Interviewer: How does a small protein cover a surface where greasy side chains lie beside charges and hydroxyls, which need new partners once water is displaced? That is the problem at this site on the MGS-like domain of the carbamoyl phosphate synthase large chain from Enterococcus faecalis.

The target is: LHLPSYGAVLFTIADETKEEALEIAKRFSAIGYSLVATEGTADFLAKHQLPVKKVTKISNPEGETVLDVIRNGNAQVVISTMDKNRSSANQDGFSIRREAVEHGIPLFTSLDTANAILKVLESRAFTTEAI

The starting minibinder, of 80 residues, is: SPSDENVRYYVWLEDKNGNIILSKKTKEEYEEIKKDIENLRKYFEKNGLPFPKDLEIVEEEVEGFDDEGKPVKLLIISFN

Predicted starting complex, target first:
Amino acid sequence: LHLPSYGAVLFTIADETKEEALEIAKRFSAIGYSLVATEGTADFLAKHQLPVKKVTKISNPEGETVLDVIRNGNAQVVISTMDKNRSSANQDGFSIRREAVEHGIPLFTSLDTANAILKVLESRAFTTEAI
Amino acid sequence: SPSDENVRYYVWLEDKNGNIILSKKTKEEYEEIKKDIENLRKYFEKNGLPFPKDLEIVEEEVEGFDDEGKPVKLLIISFN
């Protein structure tokens, strides 16, 4: 019954997991999602030639901020990993996670769970679109 | 805690080649998977959708012994 979902996946990824997240981002893009990411993550994905929309820090109101994306319903999935060794580097990550949960947006904090959802989405893309 | 010293955490995963492997995790990584699935279940419930069978997790507890003969508990997640 369910159609393949497409829309945007918001990535905010700690440096230590960016390489693993790259493959996940490629797979989301391959099945038709657009990619949105915070500054450092967006730069990393763009460096590996993925089309990605960069969103600004919470303090920059002149453009669409990361929280605006979540609040406006412009992210269907949020994937967020944190730096386990540098708690100060995680400040925006806590706000992003709280906002996703409060808006009922699927939030993945483990890339293993993100891989599991990708397998489901990839299998359903073939069944629904063929009709 | 001393009781947590002999608990080991694993997840059954499929690698890029399709092989099923048993991946060792930290306690935090293990709990993140469970929390992600709980949050996703709430999303499906809120939207009136059945939760996908492939995203169901099964937790197993396996008892064994370490190299010193002391009891060890293995906690293992698999996706359906």

Designer: It has to match both shape and chemistry. Every structure here, and every gain, loss or tie in binding, is computed rather than measured.

Interviewer: In round one, does the L13V/P52R/F79R variant bind less well than the starting design?

Designer: Yes, far less well, by prediction. Originally, the binder's strand residues L13 and F79 rest against target D112 and A116 respectively, while its loop residue P52 grazes target V120 and R124. The variant has no reliable placement, and the blame cannot be divided.

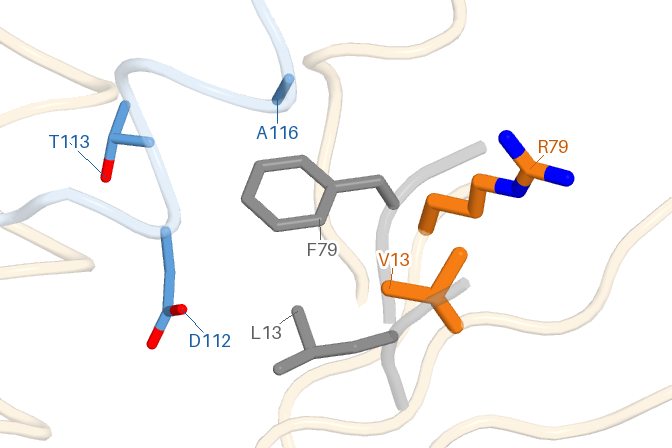
F79R and L13V are overlaid on the earlier pose near target D112, T113 and A116, with old side chains gray, new ones orange and target residues blue. These views use one predicted model apiece and draw its polar contacts as dashes; only those that persist from model to model count as bonds in the text.

Interviewer: Is L13F/E32G/L55Q an upgrade or a downgrade?

Designer: A large predicted downgrade, with no dependable docking. The binder's loop residue L55 normally covers target A116, I117 and V120, a nonpolar patch that glutamine may suit poorly. Glycine could also loosen the binder's helix near target T109 and S110.

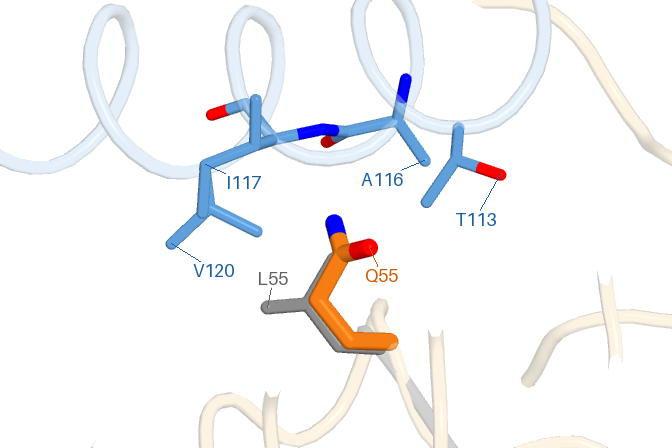
L55Q is overlaid on the earlier pose beside target T113, A116, I117 and V120.

Interviewer: Your verdict on L13F alone: a help, a hindrance, or neither?

Designer: A hindrance, in the model. Unlike leucine, phenylalanine keeps no steady contact with the target, and the neighbouring binder E14 loses its salt bridge to target K119. The ring may be too bulky here, although binder L49 gains a contact with target H2.

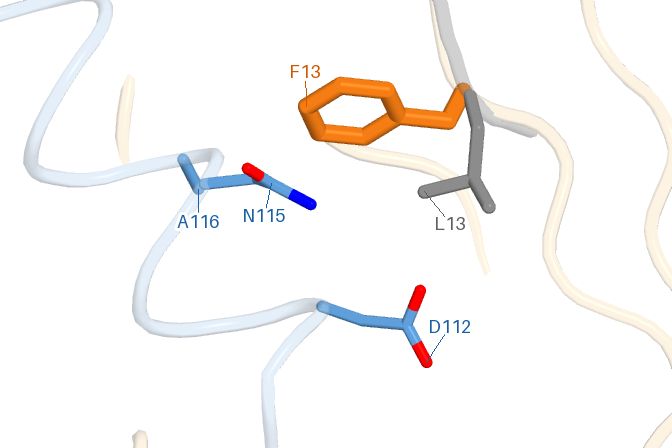
L13F is shown with target D112, N115 and A116.

Interviewer: Is the binder improved by L13A/K25R/I37M?

Designer: It appears so in the predictions, and this becomes the running best. Binder A13 only brushes target D112, which binder F79 now reaches. In the loop, R25 keeps lysine's salt bridge to target D112, and in the helix, M37 meets target T113 as isoleucine does. No single edit can take the credit.

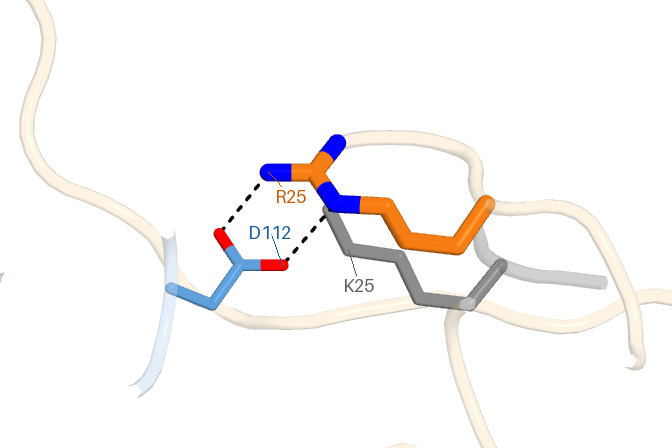
K25R is shown with target D112.

Interviewer: Evaluate D36N against the running best.

Designer: It is predicted to underperform badly. From the binder's helix, D36 lies against target F108 and hydrogen-bonds to the backbone of target T109 and S110 and the hydroxyls of T109 and T113. Asparagine loses the T113 bond, and the binder shifts. This cluster of donors probably prefers a carboxylate, whose two oxygens both accept hydrogen bonds.

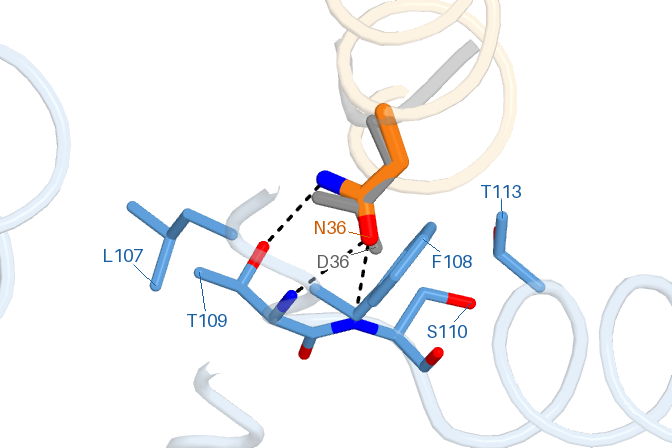
D36N is shown among target L107, F108, T109, S110 and T113.

Interviewer: What's L55S likely to do to binding?

Designer: Diminish it sharply, the model says, leaving no credible complex. Serine is small and polar, so it presumably cannot replace leucine's cover over target A116, I117 and V120.

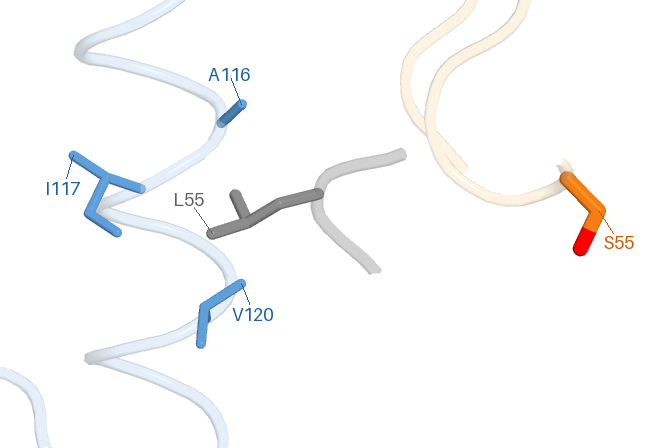
L55S is overlaid on the earlier pose beside target A116, I117 and V120.

Interviewer: Does R25K/M37I/L55S bind less well than the running best?

Designer: Yes, predicted binding is far weaker, with no settled placement. Restoring the original residues facing target D112 and T113 does not rescue the serine, which again points to the loss of leucine's nonpolar contacts.

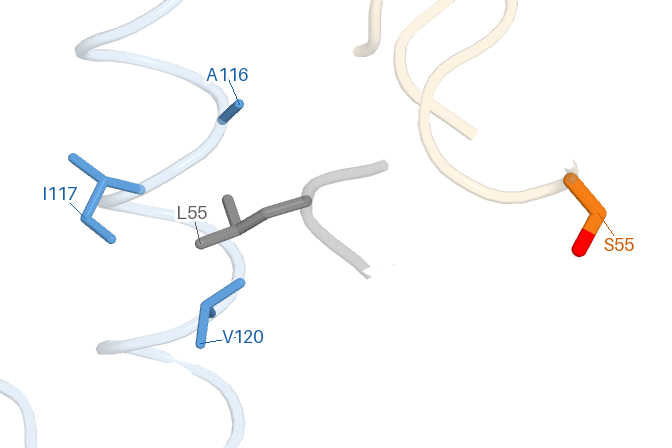
L55S, from the triple edit, is overlaid on the earlier pose near target A116, I117 and V120.

Interviewer: Is A13N an upgrade or a downgrade?

Designer: Neither; a sideways move by prediction, so alanine stays. Both residues only skim target D112, and binder M37 loses its contact with target T113 at no evident cost.

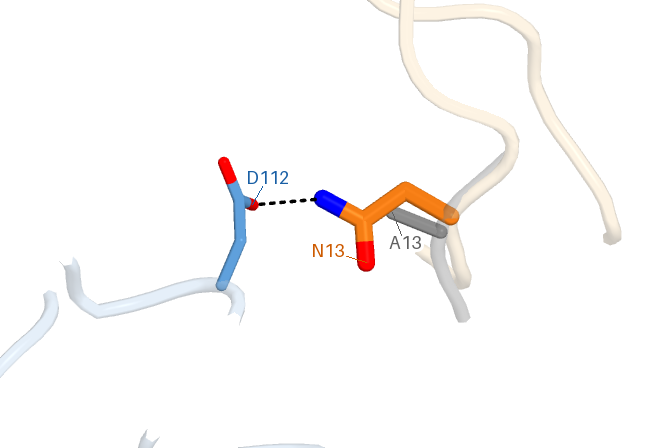
A13N is shown with target D112.

Interviewer: Would you call E28K a help, a hindrance, or neither?

Designer: Neither, really, as modelled, and it is not kept. This helix position trades a glancing contact with target K84 for one with D83, perhaps too slight for charge to matter. Binder Y43 also picks up target L3, without apparent benefit.

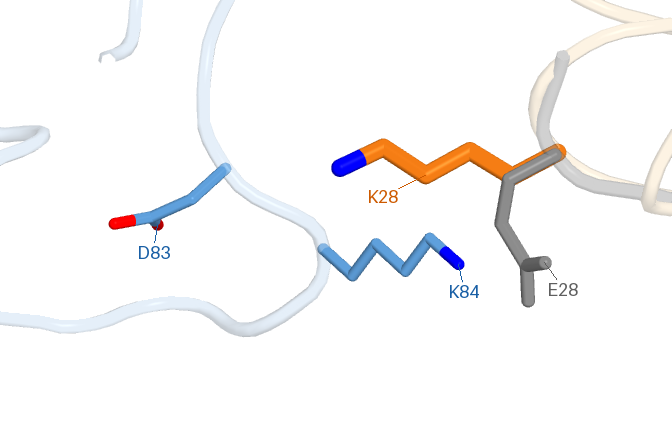
E28K is shown with target D83 and K84.

Interviewer: Does D36T improve the binder?

Designer: It appears not; computed binding worsens greatly, and no trustworthy arrangement emerges. Threonine is neutral and branches close to the backbone, so it probably cannot reproduce aspartate's hydrogen bonds to target T109, S110 and T113.

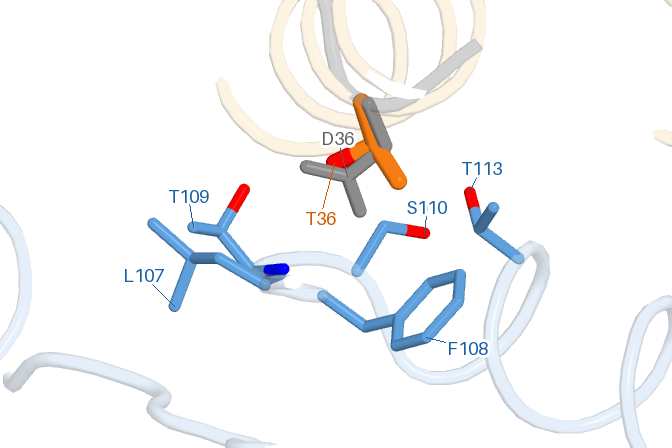
D36T is overlaid on the earlier pose among target L107, F108, T109, S110 and T113.

Interviewer: How does R25Q compare with the running best?

Designer: It is expected to fall far short, and its placement is uncertain. Glutamine can hydrogen-bond but cannot form the salt bridge to target D112. Lysine and arginine both can, which suggests that the positive charge matters.

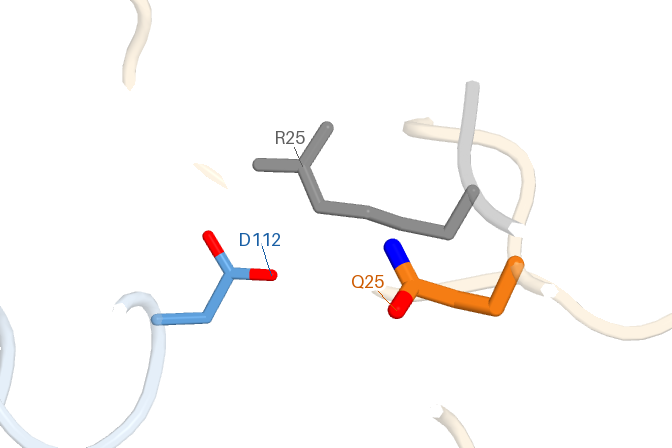
R25Q is shown with target D112.

Interviewer: What's L49N likely to do?

Designer: Likely nothing to predicted binding, so leucine stays. Either residue in this loop lies against target H2, so that contact seems not to need a greasy side chain. New contacts from binder Y43 to target L3 and binder F79 to target T113 bring no net gain.

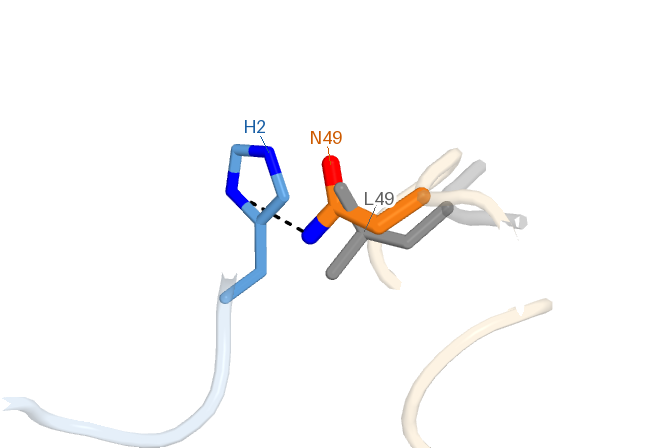
L49N is shown with target H2.

Interviewer: Does F79R alone bind less well than the running best?

Designer: Yes, much less well in the model, with no convincing fit. Phenylalanine sits against target D112 and A116. Arginine might seem a good partner for that aspartate, but the spot apparently favors a nonpolar ring, which may also support the binder's fold.

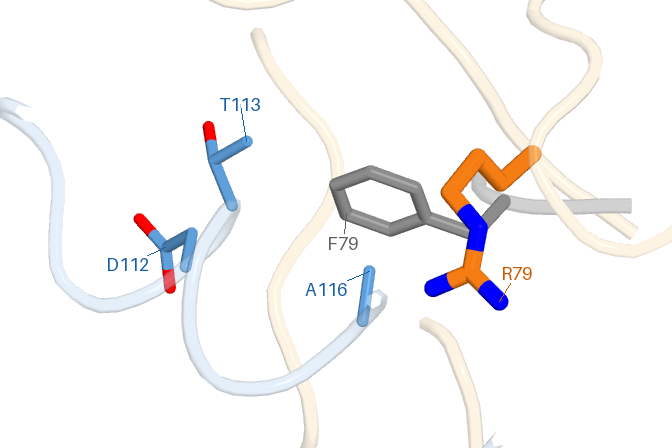
F79R is shown with target D112, T113 and A116.

Interviewer: Upgrade or downgrade for E29R?

Designer: A predicted upgrade, and it joins the running best. Glutamate at this helix position hardly reaches target K84, whereas arginine forms salt bridges with target E20 and D112. Replacing a negative charge with a positive one near two acids plausibly explains the gain.

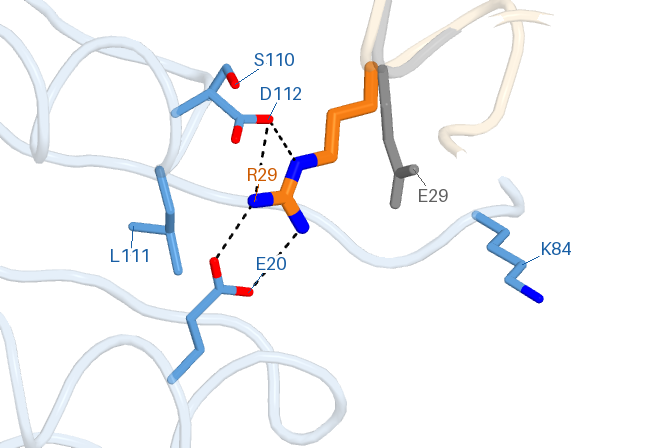
E29R is shown with target E20, K84, S110, L111 and D112.

Interviewer: What is your verdict on R29E/D36N/L55S?

Designer: A severe hindrance, by prediction, with no reliable docking. It removes the arginine that bridges target E20 and D112 and adds two edits that each do badly alone, one at the hydrogen-bond cluster and one at the nonpolar patch.

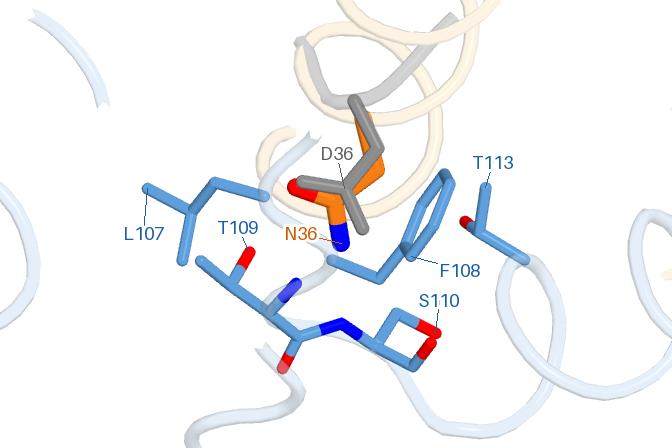
D36N is overlaid on the earlier pose among target L107, F108, T109, S110 and T113.

Interviewer: Is the binder improved by R29Y/M37S/L55D?

Designer: It appears not; modelled binding is far worse, and the placement unresolved. Tyrosine cannot keep arginine's salt bridges, and aspartate would bring a charge to target A116, I117 and V120. Binder M37 by now only brushes target T113, but the three effects cannot be separated.

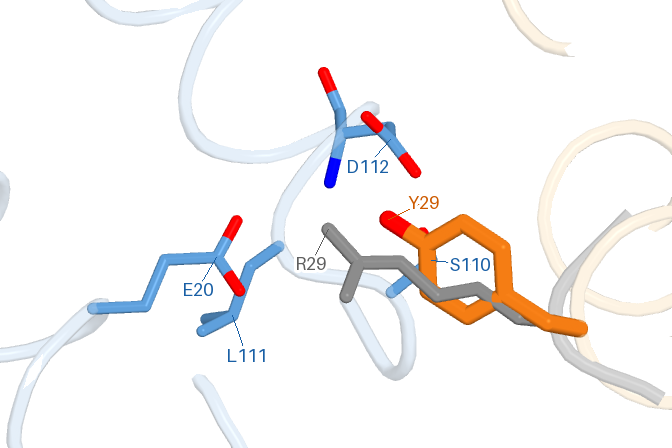
R29Y is overlaid on the earlier pose near target E20, S110, L111 and D112.

Interviewer: Evaluate R25K/R29E/Y43L against the running best.

Designer: It is predicted to underperform. Binder K25 still pairs with target D112, but E29 pairs with target K84 instead of the two acids. On the helix, L43 keeps tyrosine's contact with target P106 and adds target L1 and G104, while binder D54 reaches target V120. Losing the arginines may outweigh these additions.

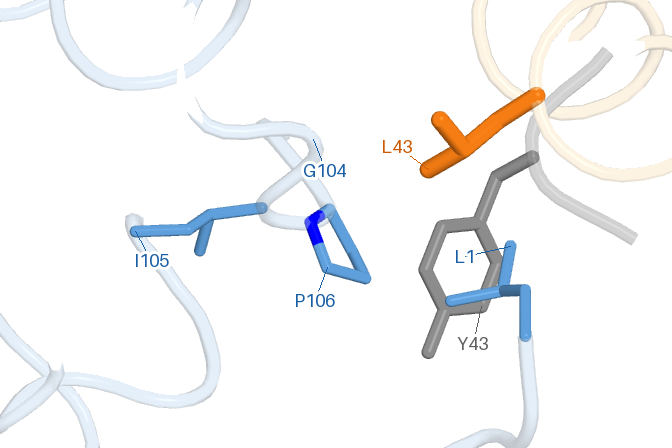
Y43L is shown with target L1, G104, I105 and P106.

Interviewer: What's I33T likely to do to binding?

Designer: Likely enhance it, according to the model, so it is kept. Isoleucine on the helix leans against target D112, whereas threonine hydrogen-bonds to target S110, and binder V11 now meets D112. A smaller side chain with a hydroxyl seems to suit this polar spot.

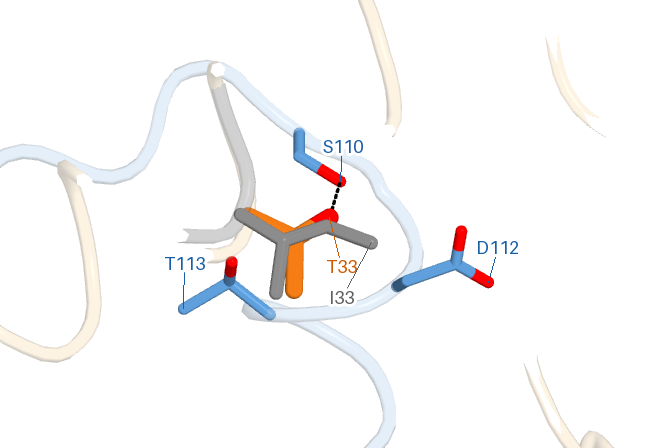
I33T is shown with target S110, D112 and T113.

Interviewer: Which design is best overall?

Designer: The one carrying L13A/K25R/E29R/I33T/I37M. It is predicted to bind far better than the start, with a confidently modelled interface.

Its sequence is: SPSDENVRYYVWAEDKNGNIILSKRTKERYEETKKDMENLRKYFEKNGLPFPKDLEIVEEEVEGFDDEGKPVKLLIISFN

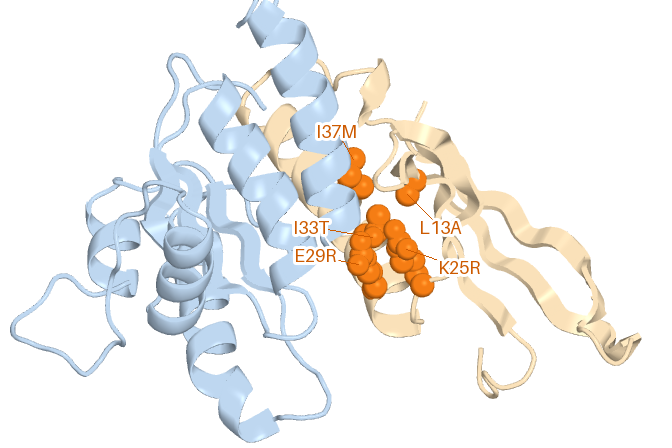
The whole final complex is shown with the target pale blue, the binder pale orange and side chains that differ from the start as orange spheres.

Interviewer: So what does this target want from a binder?

Designer: The predictions favor aspartate at binder position 36, accepting hydrogen bonds from target T109, S110 and T113, with threonine at 33 also engaging S110. They favor positive side chains at 25 and 29, here both arginines, facing target D112 and, from 29, E20. They also favor leucine at 55 over target A116, I117 and V120, and phenylalanine at 79 beside A116.

Binder positions 28 and 49 tolerate the replacements tried, and 13 accepts alanine or asparagine. The things to avoid, by these predictions, are a bulky ring at 13, loss of the charge at 25 or 36, a polar residue at 55 and arginine at 79.